# Antibody Recognition of an Archaeal DUF4258 Protein

The target was a DUF4258 domain-containing protein from the candidate division MSBL1 archaeon SCGC-AAA382C18, and the binder was an antibody Fv.

Target sequence, possibly a single domain: MKIVFSDHSLERLKQRNISRRKIREILKNPDETRNGKYGRKIAHRYENDKLIRIIYIKKGENRYVIITAYKTDPDRYGDKKWK

Starting heavy and light chains: VH: QVQLQESGAELVRPGASVKLSCKASGYTLTSSDMNWVKQRPGQGLEWIGNIFPGDGVINYNQKFKDKATLTVDKSSNTAYIQLSSPTSEDSAVYYCTRRYPRYDYWGQGTTLTVSA VL: DIQLTQSPALMSASPGEKVTMTCSASSSLRTVYWYQQKPRSSPKPWIYLASNLASGVPARFSGSGSGTSYSLTISSMEAEDAATYYCQQLVNSPLTFGGGTKLELK

The predicted pose of the binder on its target:
């Protein structure tokens, strides 16, 4: 498995305390995946009452380009409109 | 409260295109995906596809790619499924369901009957 | 496509009996989701992430499994548990359901 990080993603991962090892583990065996815009995919992992989201592009069988990743509340997944 | 209100039962003739609706309340449709599920009488659940209204991405089960068209109207907070050229095989209950990571919300289902 | 095979398709249990049904995946998954459906009703979320009970689900239900093998267990059958149970995977499109296990009261 070859994982490439954009410059933007490396900075965000450091700030969010998400290790490259964690990213590899999740991409290998996610809880859920979804398709996103521009050929992007989204991997989900539920851990410690948080949702870890990884937005990436899959380039072939074993090649992943990480766009960004972050942790969020699984009950507030991606949206703040539930006040 | 999150609620999904589906349109009423439909009786159509074969070939007469039909459009079923799912009106969301308690959240803005663009905040998550909307999924559609088919269930024929006495049979199991089939995932038709989903639409992500926020970015316009649609994913179809290949089985339904030429049968179903998923759309949304953001101004009315309503999702739609249109079925082309209906046959008796399309007679089923159609559910809309919103996938929240740990909480699913389901509409009550719309019964479609395609009469011979 | 990931196929989910539920077994048995139909089963009966008397009040008080332990019930176990299975969901087998054609590819390794980290988790599955379970739904309960009664006649003329929408499916209800029942177990999420393989082992967590949805809100309002009685404690007699449990879920377990990983990889290609998952199960739903009722420790002591009650009449209201008679229903059809479906598993679903959310890892790969299409987001397939199992064929269902219909549980009847004996």
């Amino acid at each position: 498995m070859k994982i490439v990080f954009s410059d933007h993603s490396l900075e965000r991962l450091k700030q969010r305390n998400i290790s490259r090892r964690k990213i590899r583990e999740i991409l290998k065996n996610p809880d859920e995946t979804r398709n996103g815009k521009y050929g992007r995919k989204i991997a989900h992992r539920y851990e410690n009452d948080k949702l870890i989201r990884i937005i990436y592009i899959k380039k072939g069988e074993n090649r992943y380009v990480i766009i960004t990743a972050y942790k969020t509340d699984p009950d507030r997944y991606g949206d703040k409109k539930w006040k | 409260q999150v609620q999904l209100q589906e349109s009423g039962a439909e009786l159509v003739r074969p070939g007469a295109s039909v459009k079923l609706s799912c009106k969301a309340s308690g959240y803005t449709l663009t905040s998550s995906d909307m999924n559609w599920v088919k269930q024929r009488p006495g049979q199991g659940l089939e995932w038709i596809g989903n639409i992500f209204p926020g970015d316009g991405v649609i994913n179809y089960n290949q089985k339904f790619k030429d049968k179903a068209t998923l759309t949304v109207d953001k101004s009315s907070n309503t999702a739609y499924i249109q079925l082309s050229s209906p046959t008796s095989e399309d007679s089923a209950v159609y559910y809309c369901t919103r996938r929240y990571p740990r909480y699913d919300y389901w509409g009550q289902g719309t019964t479609l009957t395609v009469s011979a | 496509d990931i196929q989910l095979t539920q077994s048995p398709a139909l089963m009966s249990a008397s009040p008080g009996e332990k019930v176990t049904m299975t969901c087998s995946a054609s590819s390794s998954l980290r988790t599955v989701y379970w739904y309960q459906q009664k006649p003329r009703s929408s499916p209800k979320p029942w177990i999420y992430l393989a082992s967590n009970l949805a809100s309002g689900v009685p404690a007699r239900f449990s879920g377990s499994g990983s990889g290609t093998s998952y199960s739903l267990t009722i420790s002591s059958m009650e009449a209201e548990d008679a229903a059809t149970y479906y598993c679903q995977q959310l890892v790969n499109s299409p987001l397939t359901f199992g064929g269902g296990t219909k549980l009847e009261l004996k």

The site included target strand residues Asp31 to Lys37 and Arg45 to Glu47, helical residues Pro74, Asp75 and Tyr77, and neighbouring loops. Numbering runs sequentially along each chain rather than following an antibody scheme. All structures and outcomes were predicted rather than measured, and real binding may differ.

## CDR-L3 and CDR-H2

Following light N92D in CDR-L3, the complex showed improved predicted binding, and the replacement was kept. Both side chains only grazed target Thr33, leaving no local explanation. Elsewhere, target Arg34 switched its salt bridge from heavy Asp33 to heavy Asp55, so the effect may have been indirect.

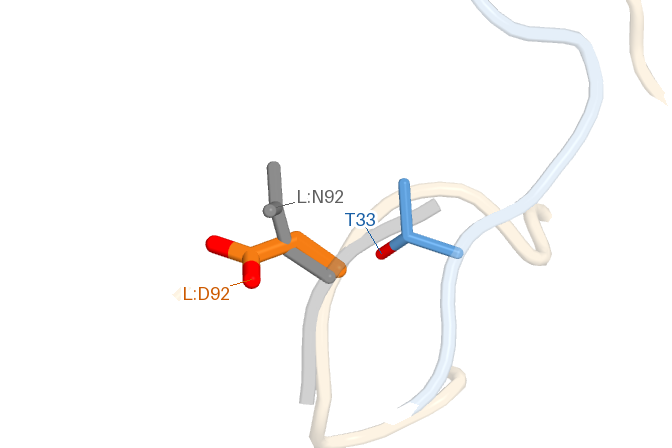
Light N92D beside target Thr33, with the old side chain gray, the new one orange and the target blue. The close-ups each come from a single predicted structure, whose polar contacts are dashed; a bond that most other predictions lack is treated as absent in the text.

Incorporating heavy V57E in CDR-H2 reduced predicted affinity, so valine stayed. It had rested against target Asn35, Gly36 and Lys37; glutamate retained only Asn35 but paired with target Lys41. The binder shifted, and heavy Phe52 and Asp55 lost their interactions with target Arg34, probably outweighing the new salt bridge.

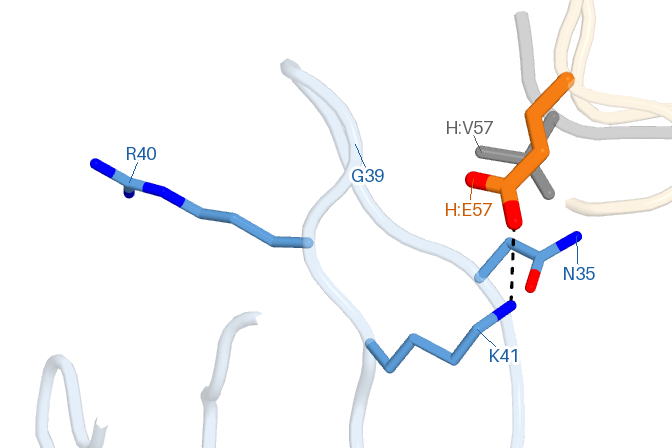
Heavy V57E near target Asn35 and Lys41, with the old binder laid onto the new pose.

Under light D92V, the modelled interface became weaker, and aspartate was retained. Contact with target Thr33 remained marginal. Heavy Asn59 gained packing against target Asn35, but heavy Asp55 lost its bridge to target Arg34, again suggesting an indirect effect.

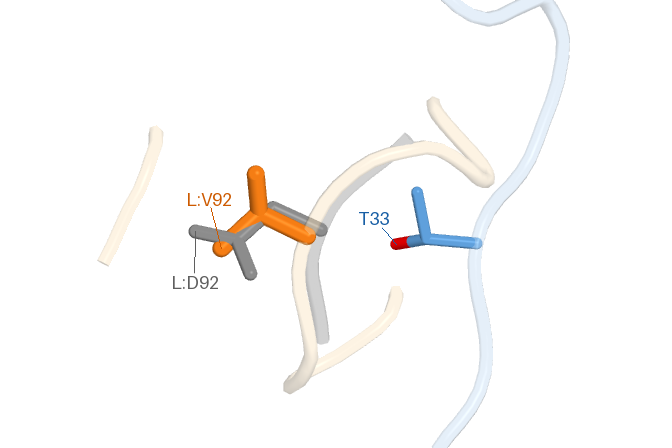
Light D92V beside target Thr33.

## The light-chain loops and neighbouring heavy-chain positions

Following light L49F in CDR-L2, predicted binding was greatly impaired, and the replacement was dropped. Leucine had lain against target Asp31 and Tyr46, whereas the variant could not be placed reliably. The larger, rigid ring may not have fitted there.

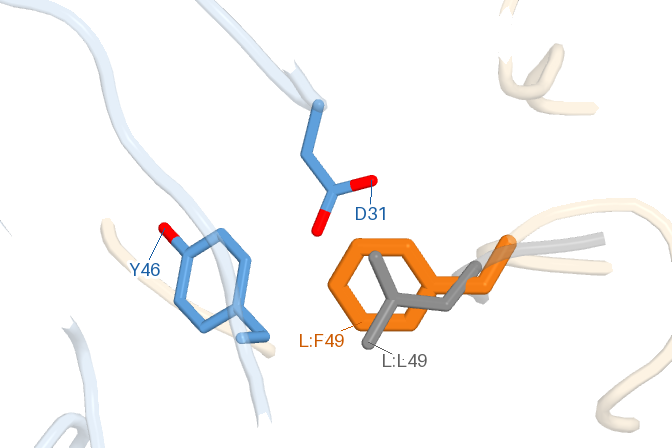
Light L49F with target Asp31 and Tyr46.

Incorporating heavy V57Y with light L29H (CDR-L1) and V91L (CDR-L3) lowered computed affinity, and none was kept. Heavy Tyr57 lacked valine's contact with target Lys37, and light His29 lost a faint touch on target Asn29. Light Leu91 preserved the backbone hydrogen bond to target Thr33 and reached Pro30. Heavy Asp55 also lost its bridge to target Arg34, but no single replacement could be blamed.

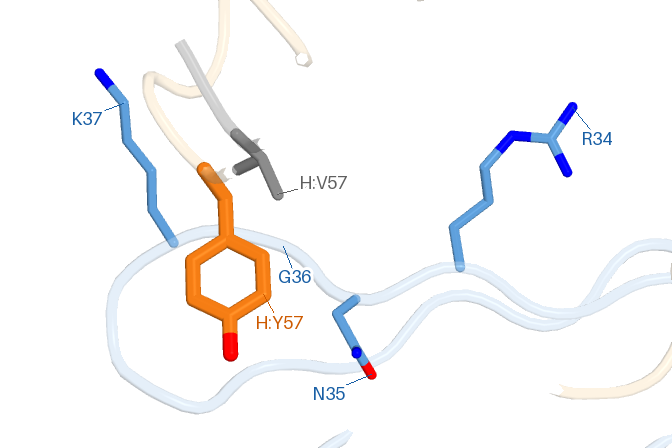
Heavy V57Y along target Arg34 to Lys37.

Under light L90F in CDR-L3, the predicted interface became stronger, giving a new best design so far. Both residues leaned on target Glu32 and formed a backbone-to-backbone hydrogen bond with Thr33. The ring may have filled the space better, although the unchanged contacts did not establish this.

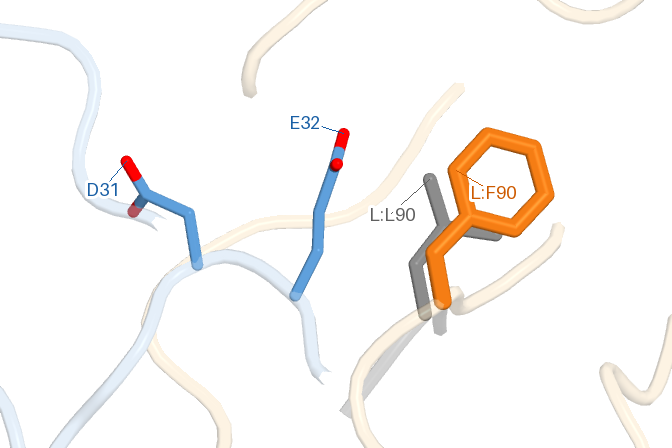
Light L90F with target Asp31 and Glu32.

Following light T31S in CDR-L1, the complex showed impaired predicted binding, so threonine remained. Serine lacks threonine's methyl group, and packing against target Asp31 dwindled to a graze. A backbone-to-backbone hydrogen bond gained between light Val91 and target Thr33 apparently did not compensate.

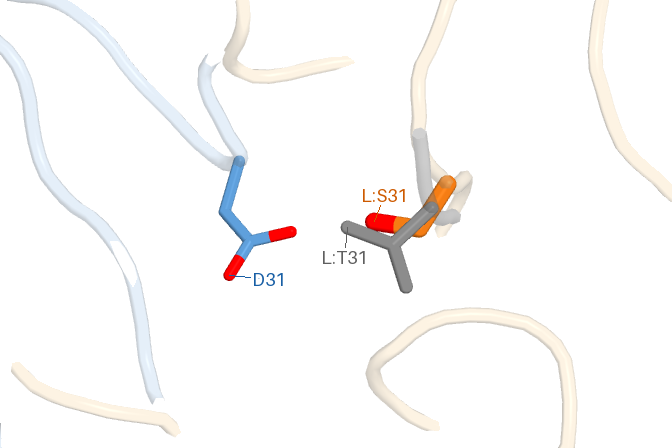
Light T31S beside target Asp31.

Incorporating heavy Y27V (CDR-H1) with light R30L (CDR-L1) and F90Y sharply reduced expected affinity, and the set was discarded. Light Arg30 had contacted target Asn29, Pro30 and Arg45 and formed a salt bridge with Asp31; leucine merely brushed the first two. Light Tyr90 lost the backbone bond to target Thr33, and heavy Val27 exchanged packing on target Tyr77 for a faint contact with Asp79. The binder moved, loosening CDR-H2. Losing arginine's charge plausibly contributed, but was not isolated.

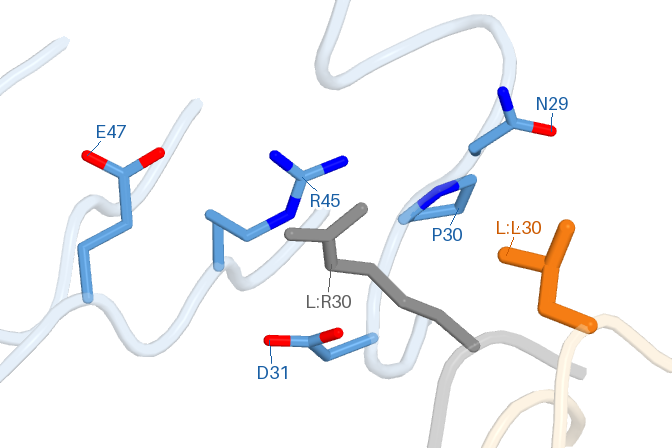
Light R30L with target Asn29, Pro30, Asp31 and Arg45.

Under light V91I, the modelled interface became far weaker, and valine stayed. No dependable bound arrangement emerged. Valine had bonded to target Thr33 through its backbone, so the contacts did not explain why one extra carbon mattered so much.

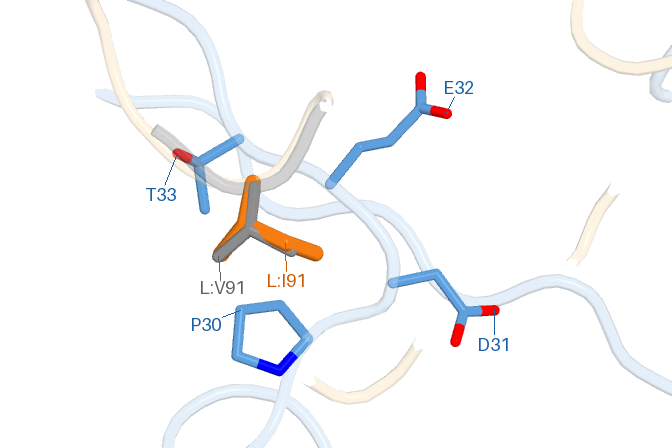
Light V91I along target Pro30 to Thr33.

Following light V91Y, predicted binding was essentially unchanged, and the best design so far stood. Tyrosine kept the backbone bond to target Thr33 and added packing against Pro30 without evident benefit. Bulk alone therefore seemed unlikely to explain the isoleucine result.

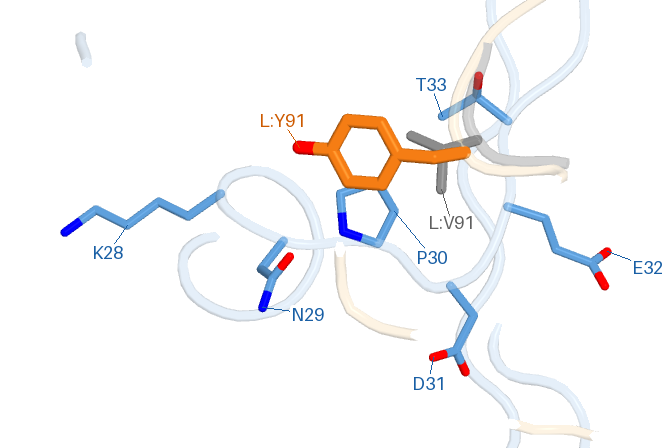
Light V91Y along target Lys28 to Thr33.

## CDR-H3 and the surrounding loops

Incorporating heavy R99P and P101S in CDR-H3 with light L29N greatly reduced predicted affinity, and all were rejected. Heavy Arg99 had paired with target Glu32 and heavy Pro101 had rested on target Tyr46, while light Leu29 contributed little contact. The variant had no reliable placement, perhaps because it lost a charge or because relocating proline reshaped the loop.

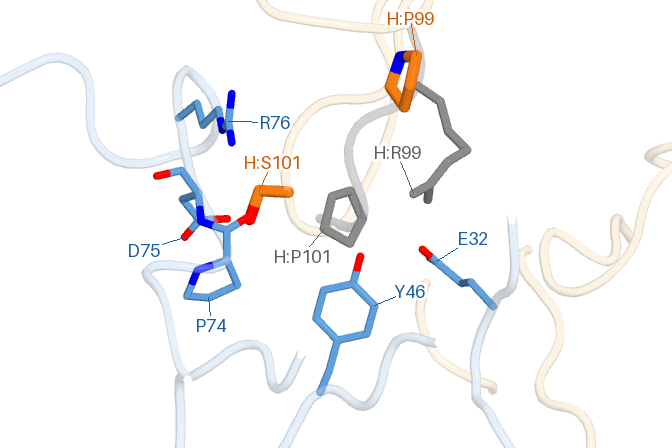
Heavy P101S and R99P near target Glu32 and Tyr46, with the variant laid onto the earlier design's pose.

Under heavy P101G and R102Y with light A50T (CDR-L2), the computed interface became much weaker, and none was adopted. Heavy Arg102 had bridged to target Asp49 and Asp75, whereas light Ala50 had no consistent contact. No convincing complex formed in the model. Tyrosine could not supply those salt bridges, and glycine may have loosened the loop beside target Tyr46.

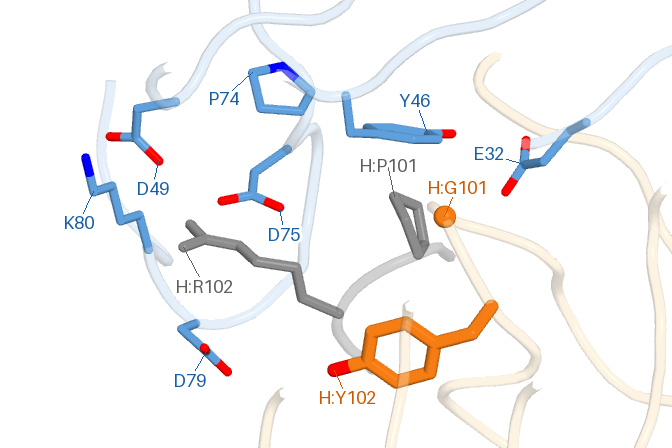
Heavy R102Y and P101G near target Tyr46, Asp49 and Asp75, with the variant laid onto the earlier design's pose.

Following heavy Y27R, the complex showed about the same predicted binding, so tyrosine was retained. The binder shifted, and packing on target Tyr77 gave way to packing on Asp79. Arginine also approached the like-charged target Lys81, which may have cancelled any benefit.

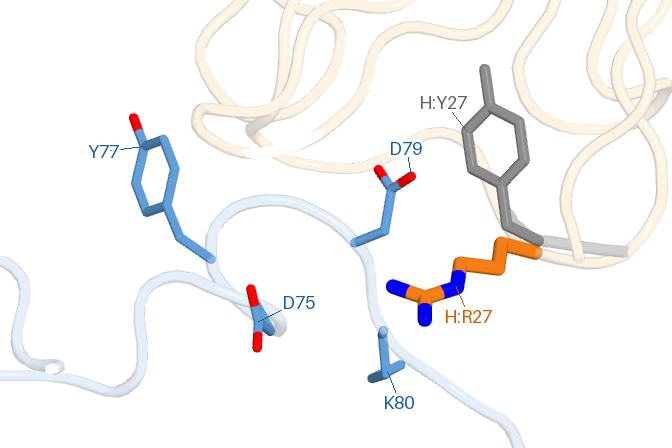
Heavy Y27R with target Tyr77 and Asp79.

Incorporating heavy F52Y (CDR-H2), R98K and P101F (CDR-H3) boosted predicted affinity, and all were carried forward. Heavy Tyr52 remained against target Arg34, while heavy Lys98 gave up arginine's contact with target Tyr77. Heavy Phe101 kept target Tyr46 and reached Pro74.

As the binder shifted, heavy Tyr100 gained packing on target Pro74 and a hydrogen bond to its backbone, and heavy Val2 met target Asp79. Light Arg30 lost target Pro30, and light Tyr33 and Phe90 lost their interactions with target Glu32. Aromatic rings pack well against proline and may have outweighed these losses, although credit belonged to the set.

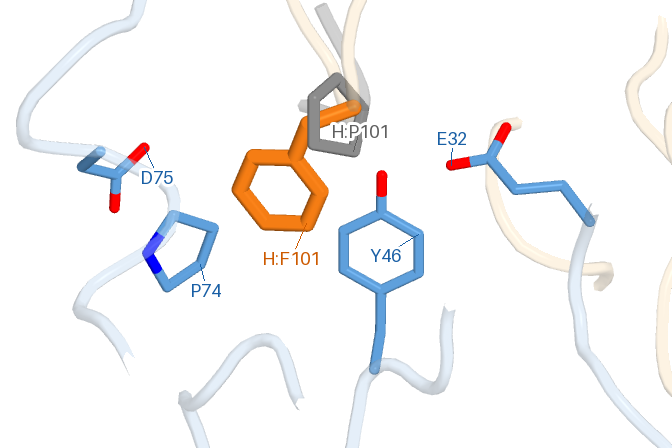
Heavy P101F with target Tyr46 and Pro74.

Under heavy D55N and Y100I with light L29S, the predicted interface became far weaker, and the set was dropped. Its bound geometry was uncertain. Heavy Tyr100 had covered target Leu51, Pro74, Tyr77 and Gly78, and isoleucine offered neither its ring nor its hydroxyl. Neutral heavy Asn55 could not form aspartate's salt bridge with target Arg34. Either loss seemed likelier to matter than light Leu29's slight contact.

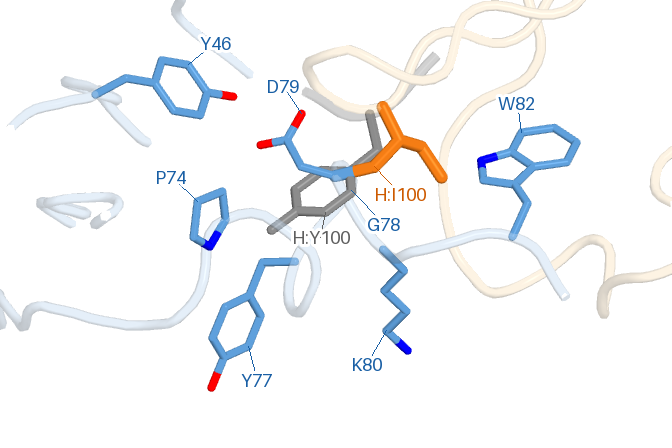
Heavy Y100I with target Pro74, Tyr77 and Gly78.

Following heavy R99A and F101V with light V91T, modelled binding was severely impaired, and none was kept. The variant could not be positioned with confidence. The heavy replacements removed the charge facing target Glu32 and the ring against Tyr46 and Pro74. Both were plausible causes, but light position 91, beside target Thr33, had also proved sensitive.

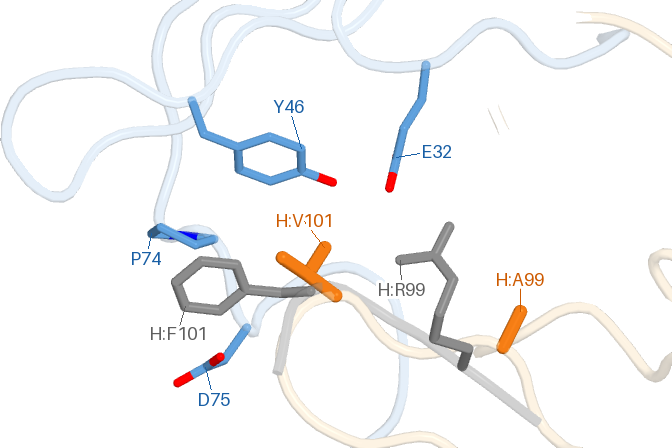
Heavy F101V and R99A with target Glu32, Tyr46 and Pro74.

Incorporating heavy Y52D and Y103N (CDR-H3) with light R30Y greatly lowered expected affinity, leaving the best design so far unchanged. No trustworthy placement was found. Heavy Tyr52 had lain against target Arg34, and heavy Tyr103 had hydrogen-bonded to target Asp75 while covering Gly78 and Asp79. Losing these rings, together with light Arg30's bridge to target Asp31, probably weakened several regions at once.

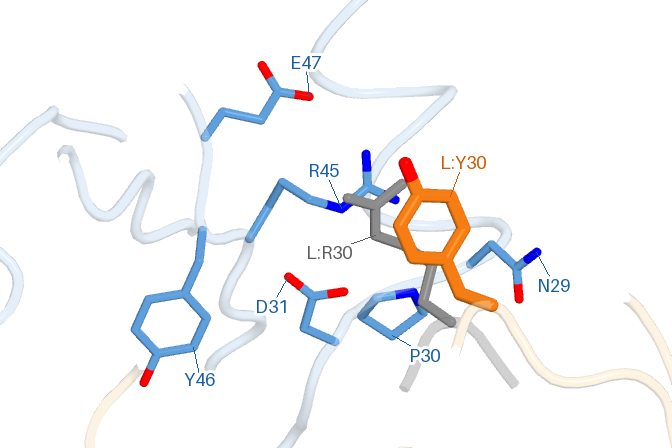
Light R30Y with target Asn29, Asp31 and Arg45.

## The interface as a whole

The overall best design carried light N92D and L90F with heavy F52Y, R98K and P101F, and was predicted to bind far better than the starting antibody.

Final sequences: VH: QVQLQESGAELVRPGASVKLSCKASGYTLTSSDMNWVKQRPGQGLEWIGNIYPGDGVINYNQKFKDKATLTVDKSSNTAYIQLSSPTSEDSAVYYCTKRYFRYDYWGQGTTLTVSA VL: DIQLTQSPALMSASPGEKVTMTCSASSSLRTVYWYQQKPRSSPKPWIYLASNLASGVPARFSGSGSGTSYSLTISSMEAEDAATYYCQQFVDSPLTFGGGTKLELK

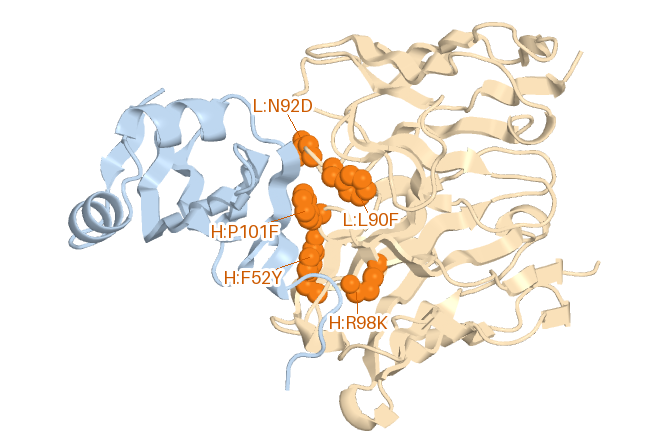
The final complex, with the target pale blue, the binder pale orange and side chains differing from the start as orange spheres.

The predictions favored arginines facing the target's acidic residues: heavy Arg99 at Glu32, heavy Arg102 at Asp75 and light Arg30 at Asp31. They also favored aromatic heavy Tyr100, Phe101 and Tyr103 over target Tyr46 and the stretch from Pro74 to Asp79, with a ring at heavy 52 and an acid at heavy 55 beside target Arg34. These preferences rested on contacts and combined replacements.

Single replacements supported valine at heavy 57 and, in the light chain, Thr31, Leu49, Phe90 and Asp92, with valine or tyrosine at 91. The predictions argued against glutamate at heavy 57, against light Ser31, Phe49, Ile91 or Val92, and against combinations that stripped away the salt-bridging arginines or the aromatic cover of CDR-H3.